The target was a Rieske domain-containing protein, a member of a family known for carrying an iron-sulfur cluster. Its binding site spanned strands and loops rich in aromatic side chains and histidines, and the binder was a nanobody (VHH).

Target sequence: MAQWVRLCGVGEAPAVGKVMESEAGGVEICLANVNGELSAIDNVCPHRQGPMGQGWLEGEAVVCPWHSWTFSLKTGLSEYPVHERVDVFAVRVEGEDVMVNLEPEPRGAGLNLSGGDGTRG

Starting nanobody: EVQLVESGGGLVQPGGSLRLSCAASGFTLSDYYDSWVRQAPGKGLEWIGRITDDGGLKYNPSLKSLVTISRDNSKNTLYLQMNSLRAEDTATYYCATEKPDPEYGGEEYWGQGTTVTVSS

Folding the sequences together gives this model.
Amino acid sequence: MAQWVRLCGVGEAPAVGKVMESEAGGVEICLANVNGELSAIDNVCPHRQGPMGQGWLEGEAVVCPWHSWTFSLKTGLSEYPVHERVDVFAVRVEGEDVMVNLEPEPRGAGLNLSGGDGTRG
Amino acid sequence: EVQLVESGGGLVQPGGSLRLSCAASGFTLSDYYDSWVRQAPGKGLEWIGRITDDGGLKYNPSLKSLVTISRDNSKNTLYLQMNSLRAEDTATYYCATEKPDPEYGGEEYWGQGTTVTVSS
């Protein structure tokens, strides 16, 4: 089920407002720092497999550098173009280590936006 | 038959300027979101910017001061003006279009590219 592994050291994490490429357990991961909070999504853009971690942040979303496809760090859902998504991975800091759960966060239900209990329960 | 054809590439000295053109046929550019994208030798793609169907402009923040995108709807042609060119701007430049409608999930057209070489 949960598959927590070390992604990097805290001193190796991106600075506030930055993203970076990383990898753990054979999974390519885009690690982002928004206002001091670390988030992780799939590094492989579904468009042409562009490297999300070489992109930049716009608010709480990452922009792929190859063709500007843009994904929410919170939900993995695209803001541009709509109806696309990437996996979101849970992140936590344990001592000097940034840990990531390689089991992706569950997708939200299609109708939960109108008042549901959240994407994964 | 849908086509996008880039032109205007070539050899230019550092500090020079170029305007690239992308002529579309078989469809109307202003029904799409139209982008310029480049690829330097041995590197990945780099998005330059986009003009939306209603004319809104957005640029890669790292290139914003160096480039200007425009579209002439009467000629069905997209333009990229580049200024103060440097060796790092050497690349093949592509125009690419995609529908703003997300329900299609990837309808897009790409040109063959035009090569810009910045060299003394």

Numbering runs sequentially along each chain, without an antibody scheme. At the start, the binder's framework lay against target Trp56, Trp66 and His67, while its three variable loops, the CDRs, reached residues including target Arg48, Glu58 and Tyr80. All structures and binding outcomes here were computed, not measured. Each candidate was made from, and compared with, the best design so far, called the reference.

## Candidate 1: R50M and P102F

Binder Arg50, in CDR2, hydrogen-bonded to target Ser68 and lay against target Tyr80, while Pro102, in CDR3, rested on target Val82 and His83. The R50M and P102F variant was predicted to bind far worse. It could not be placed reliably on the target. Losing arginine's hydrogen bond may have hurt, but either mutation could have been responsible.

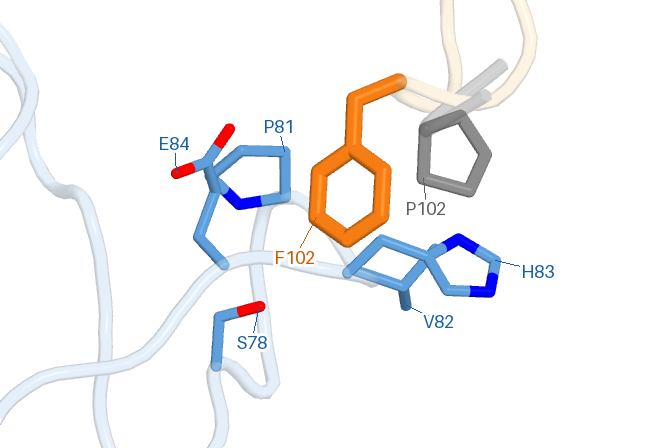
P102F is shown with target Pro81, Val82 and His83, the old side chain in gray, the new in orange and target residues in blue. These views use one predicted model apiece and draw its polar contacts as dashes; some don't hold up in repeat predictions, and the text doesn't count them.

## Candidate 2: G56K

G56K put a long, positive side chain on CDR2's Gly56, which had no consistent target contact. Judged against the reference, the modelled hold was looser. No dependable binding geometry emerged, and the contacts did not explain why.

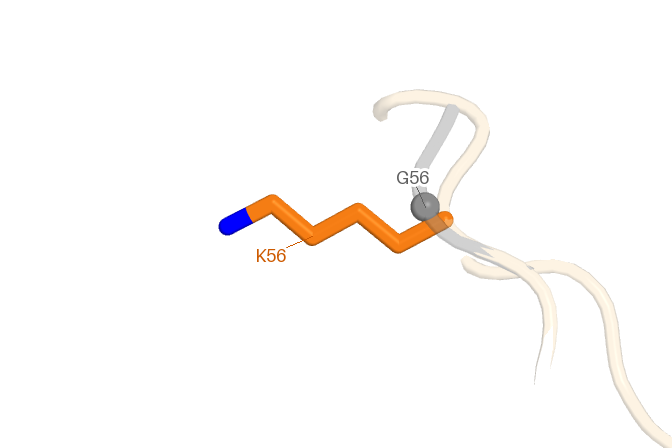
G56K is shown with no target residue near enough to draw.

## Candidate 3: E98V

In CDR3, Glu98 hydrogen-bonded to target Tyr80. Next to the reference, the E98V variant was expected to bind far worse. Its position on the target became uncertain. Short, nonpolar valine cannot accept a side-chain hydrogen bond, which probably cost the binder an anchor.

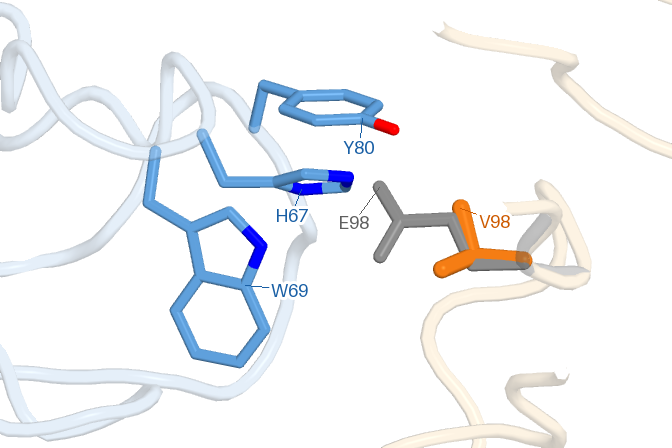
E98V is shown with target His67, Trp69 and Tyr80.

## Candidate 4: R50Y

R50Y placed an aromatic ring where binder Arg50 had met target Ser68 and Tyr80. In a word, the prediction was worse, and by a wide margin. No convincing complex formed. Tyrosine can also hydrogen-bond, but its rigid ring presumably could not reproduce arginine's flexible reach or charge.

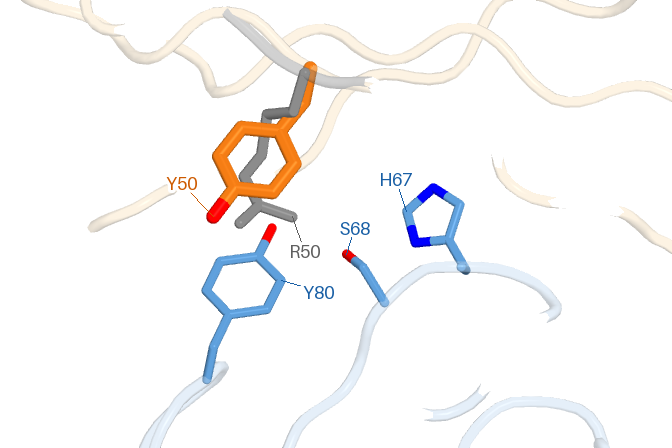
R50Y is shown with target His67, Ser68 and Tyr80.

## Candidate 5: E98D and E108D

Two CDR3 glutamates were shortened: Glu98, the partner of target Tyr80, and Glu108, which hydrogen-bonded to target His47 and formed a salt bridge with target Arg48. The variant was predicted to bind much more weakly. Its contacts could not be assigned with confidence. Aspartate keeps the charge but is one carbon shorter, so reach probably mattered at one or both positions.

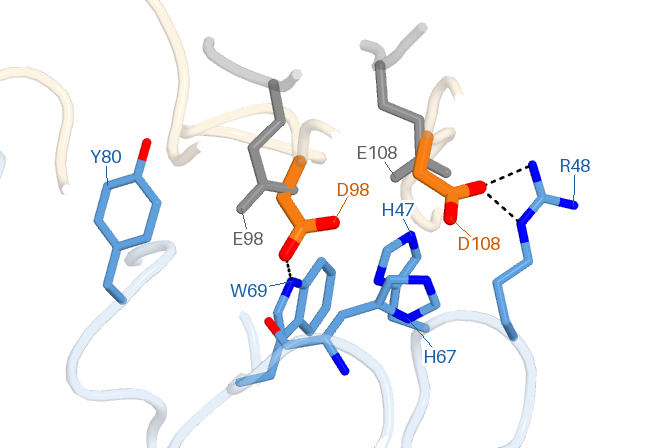
E98D and E108D are shown with target His47, Arg48 and Tyr80.

## Candidate 6: A96V and E108R

In CDR3, A96V enlarged a residue that grazed target His67, and E108R reversed the charge facing target His47 and Arg48. Against the reference, the computed hold was far looser. The binder found no clear placement. Repulsion from target Arg48 was a plausible cause, though crowding by the valine could not be excluded.

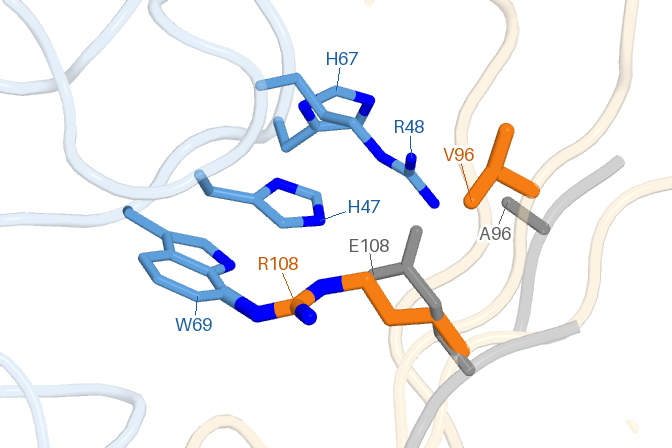
A96V and E108R are shown with target His47, Arg48 and His67.

## Candidate 7: P102V and E103L

Branched hydrophobic residues replaced CDR3's Pro102, which lay against target Val82 and His83, and its neighbour Glu103, which also met that histidine. Next to the reference, this variant was predicted to bind better, and both mutations were carried forward.

Binder Val102 only brushed those target residues, and binder Leu103 had no consistent partner, so the contacts did not explain the gain. Removing proline's backbone constraint or glutamate's charge may have let the loop settle differently.

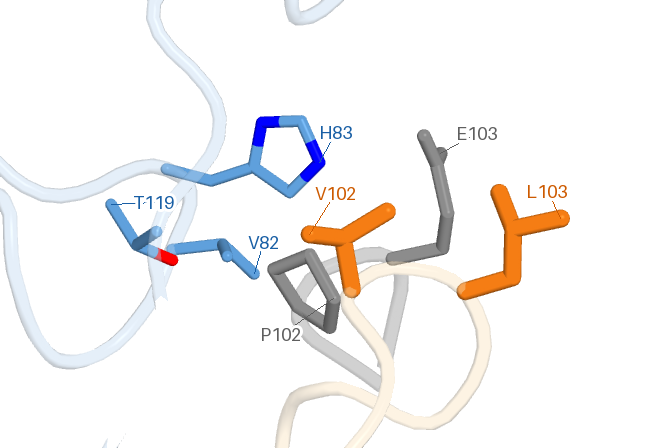
P102V and E103L are shown with target Val82, His83 and Thr119.

## Candidate 8: S35Y and R50I

S35Y added bulk at CDR1's Ser35, which lightly touched target His67, while R50I removed the arginine serving target Ser68 and Tyr80. The computed verdict was, in short, far worse. No reliable arrangement remained. Crowding by tyrosine and isoleucine's lack of a polar group were both possible causes.

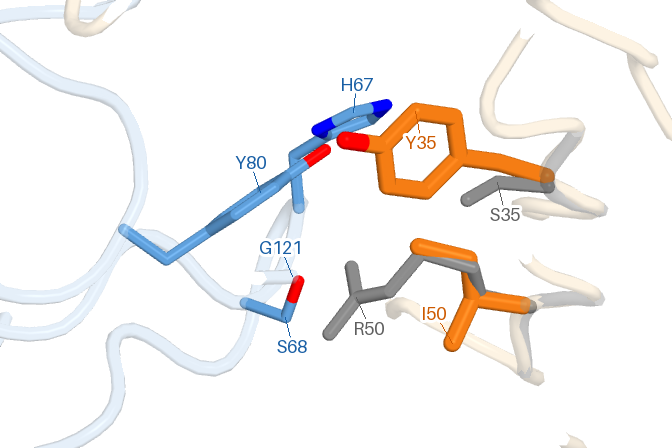
S35Y and R50I are shown with target His67, Ser68 and Tyr80.

## Candidate 9: S35T

S35T kept the hydroxyl of binder Ser35 and added just a methyl group near target His67. The variant was predicted to bind far worse. Its orientation on the target was unresolved. So large an effect suggested little spare room here, despite the faint original contact.

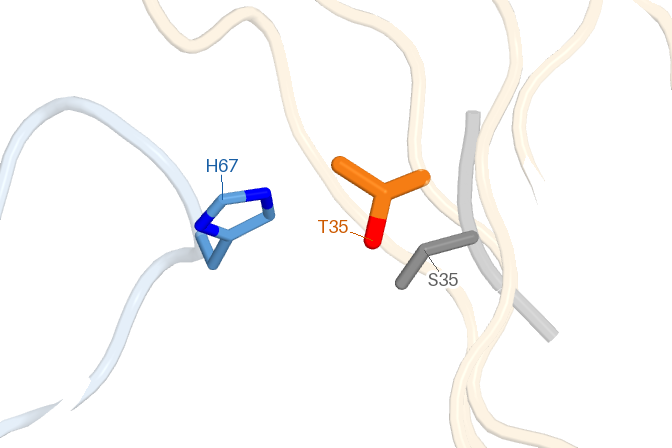
S35T is shown with target His67.

## Candidate 10: T52D and G56K

These mutations gave opposite charges to CDR2's Thr52 and Gly56, neither of which consistently touched the target. Judged against the reference, the modelled hold was firmer, and this candidate became the reference.

Neither new residue gained a lasting contact, so the reason was unclear. G56K alone had done worse in candidate 2, and the aspartate may have balanced its charge. However, CDR3 had also changed since then, so T52D could not take sole credit.

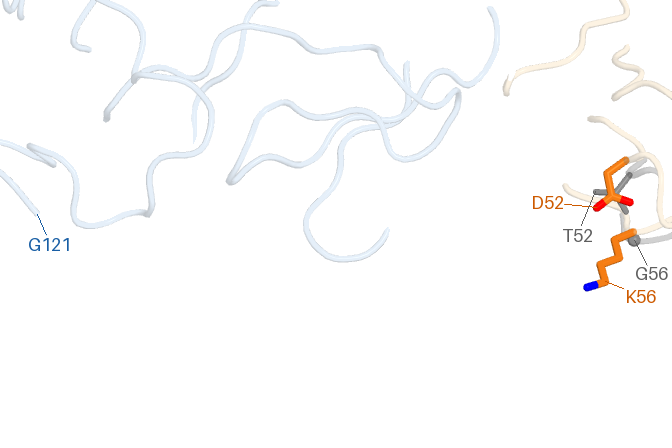
T52D and G56K are shown with target Gly121.

## Candidate 11: E98F and Y104H

Binder Glu98 now rested on target His67 as well as bonding to target Tyr80, whereas Tyr104, further along CDR3, had no regular partner. Next to the reference, the E98F and Y104H variant was expected to bind far worse. It yielded no trustworthy complex. Phenylalanine's lack of a polar group fitted the lesson of E98V, although Y104H might have contributed.

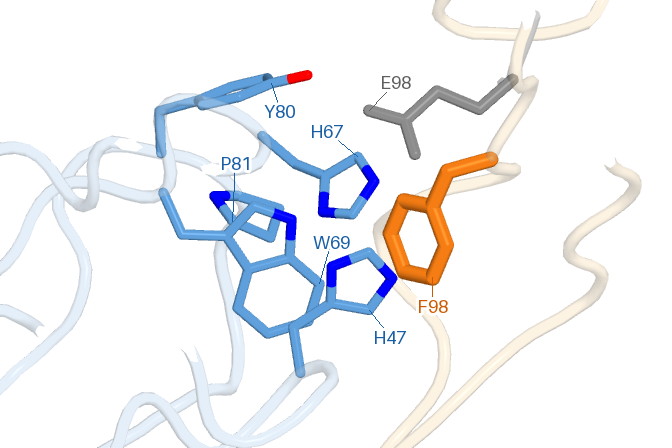
E98F is shown with target His67, Trp69 and Tyr80.

## Candidate 12: E108Y

E108Y exchanged the binder's acidic partner for target His47 and Arg48 for a neutral aromatic residue. Put briefly, predicted binding was much worse. The binder had no well-defined position. With this site now changed alone, the lost salt bridge was a likely cause, perhaps compounded by the ring's bulk.

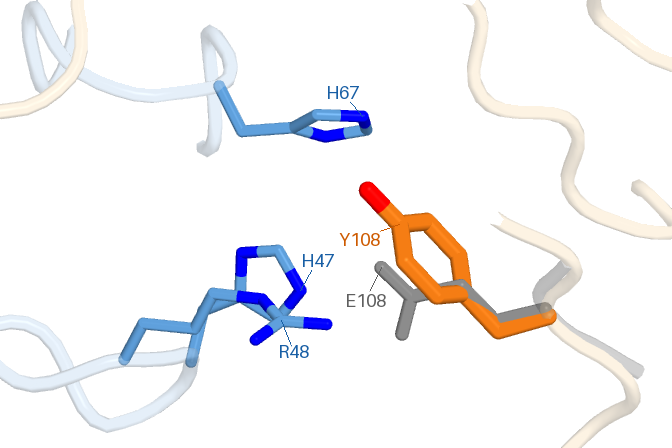
E108Y is shown with target His47, Arg48 and His67.

## Candidate 13: Y104M

Y104M put a flexible, unbranched side chain in place of binder Tyr104, which made no persistent target contact. The variant was predicted to bind far better and became the reference.

Methionine made no persistent contact either, but other CDR3 contacts shifted. Binder Glu98 gained a hydrogen bond to target Trp69 and packing against target Tyr80, and binder Asp101 settled against target Val82, while binder Pro100 lost its packing with target Pro81. The benefit was probably indirect, through a better-seated loop.

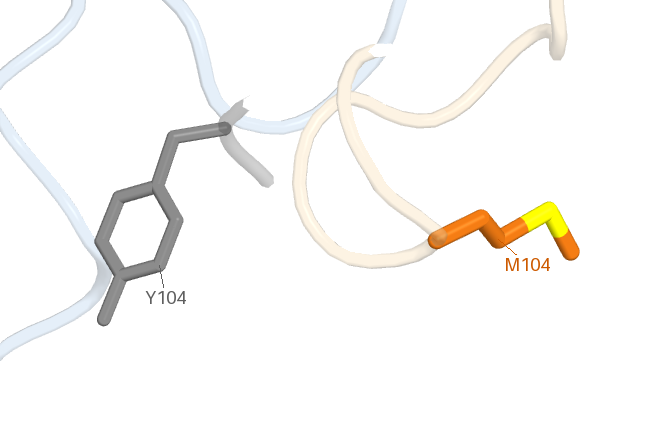
Y104M is shown with no target residue near enough to draw.

## Candidate 14: D101R

In CDR3, Asp101 lay against target Val82 and His83 and hydrogen-bonded to the latter. Against the reference, the D101R variant's computed hold was far looser.

Arginine kept no stable contact. Binder Pro100 also lost its backbone hydrogen bond with target Val82, and binder Glu98 and Val102 lost their packing with target His67 and Pro81, respectively. The short acid had apparently helped position the whole loop.

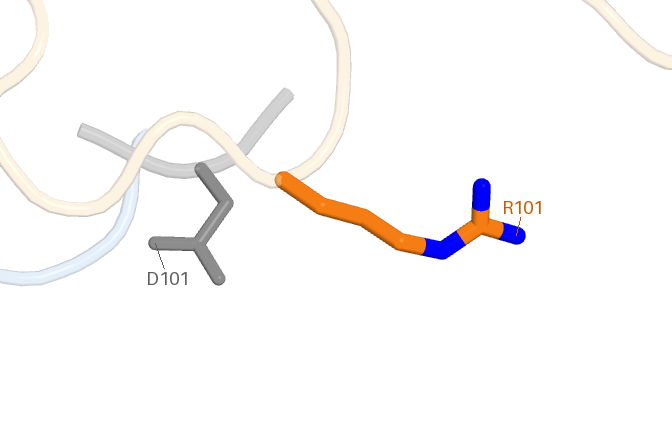
D101R is shown with no target residue near enough to draw.

## Candidate 15: V102G

By now, binder Val102 nestled against target Pro81, His83 and Glu84 and shared a backbone hydrogen bond with target Val82. Next to the reference, the V102G variant was predicted to bind far worse.

Glycine merely grazed target Pro81. Binder Glu98 lost its bond to target Trp69, and target Val82 lost both its backbone bond with binder Pro100 and its packing with binder Asp101. Removing the side chain and freeing the backbone probably unsettled CDR3.

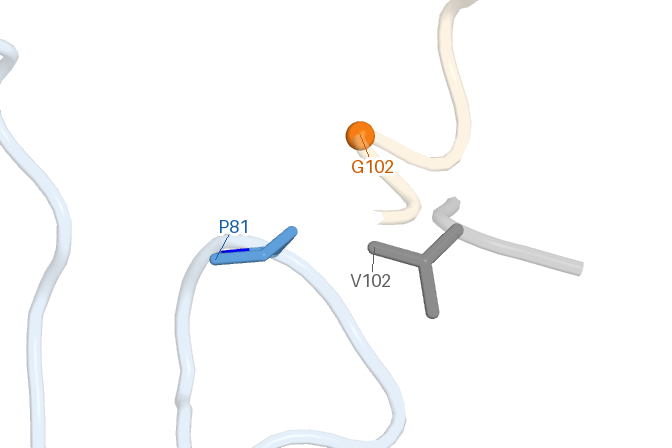
V102G is shown with target Pro81.

## The resulting design

Candidate 13 was the best overall. It carried T52D, G56K, P102V, E103L and Y104M, had a confidently modelled interface, and was predicted to bind far better than the start.

Final nanobody: EVQLVESGGGLVQPGGSLRLSCAASGFTLSDYYDSWVRQAPGKGLEWIGRIDDDGKLKYNPSLKSLVTISRDNSKNTLYLQMNSLRAEDTATYYCATEKPDVLMGGEEYWGQGTTVTVSS

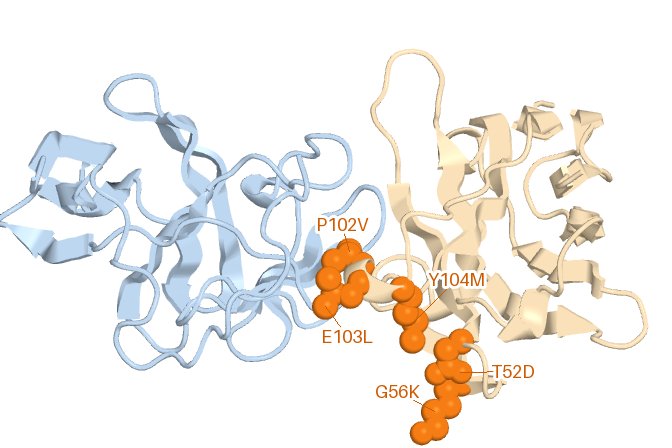
The final complex is shown with the target in pale blue, the binder in pale orange and the mutated side chains as orange spheres.

## What the target wanted

The predictions favored three long, charged binder residues: Arg50 for target Ser68 and Tyr80, Glu98 for target His67, Trp69 and Tyr80, and Glu108 for target His47 and Arg48. Framework residues Leu45, Trp47, Asn60, Pro61 and Trp110 covered the patch around target Trp56, Trp66 and His67, while binder Tyr33 met target Tyr80 and binder Lys58 paired with target Glu58. These supporting positions were never varied, so their preferences remained untested.

Along target Pro81 to Glu84, the models favored a CDR3 held by backbone hydrogen bonds, with a short acid at binder position 101, valine at 102 and methionine rather than tyrosine at 104. They argued against shortening, neutralizing or reversing the charged anchors, enlarging binder Ser35, or placing arginine at 101 or glycine at 102. The predicted gains came from keeping the anchors and adjusting the loops around them.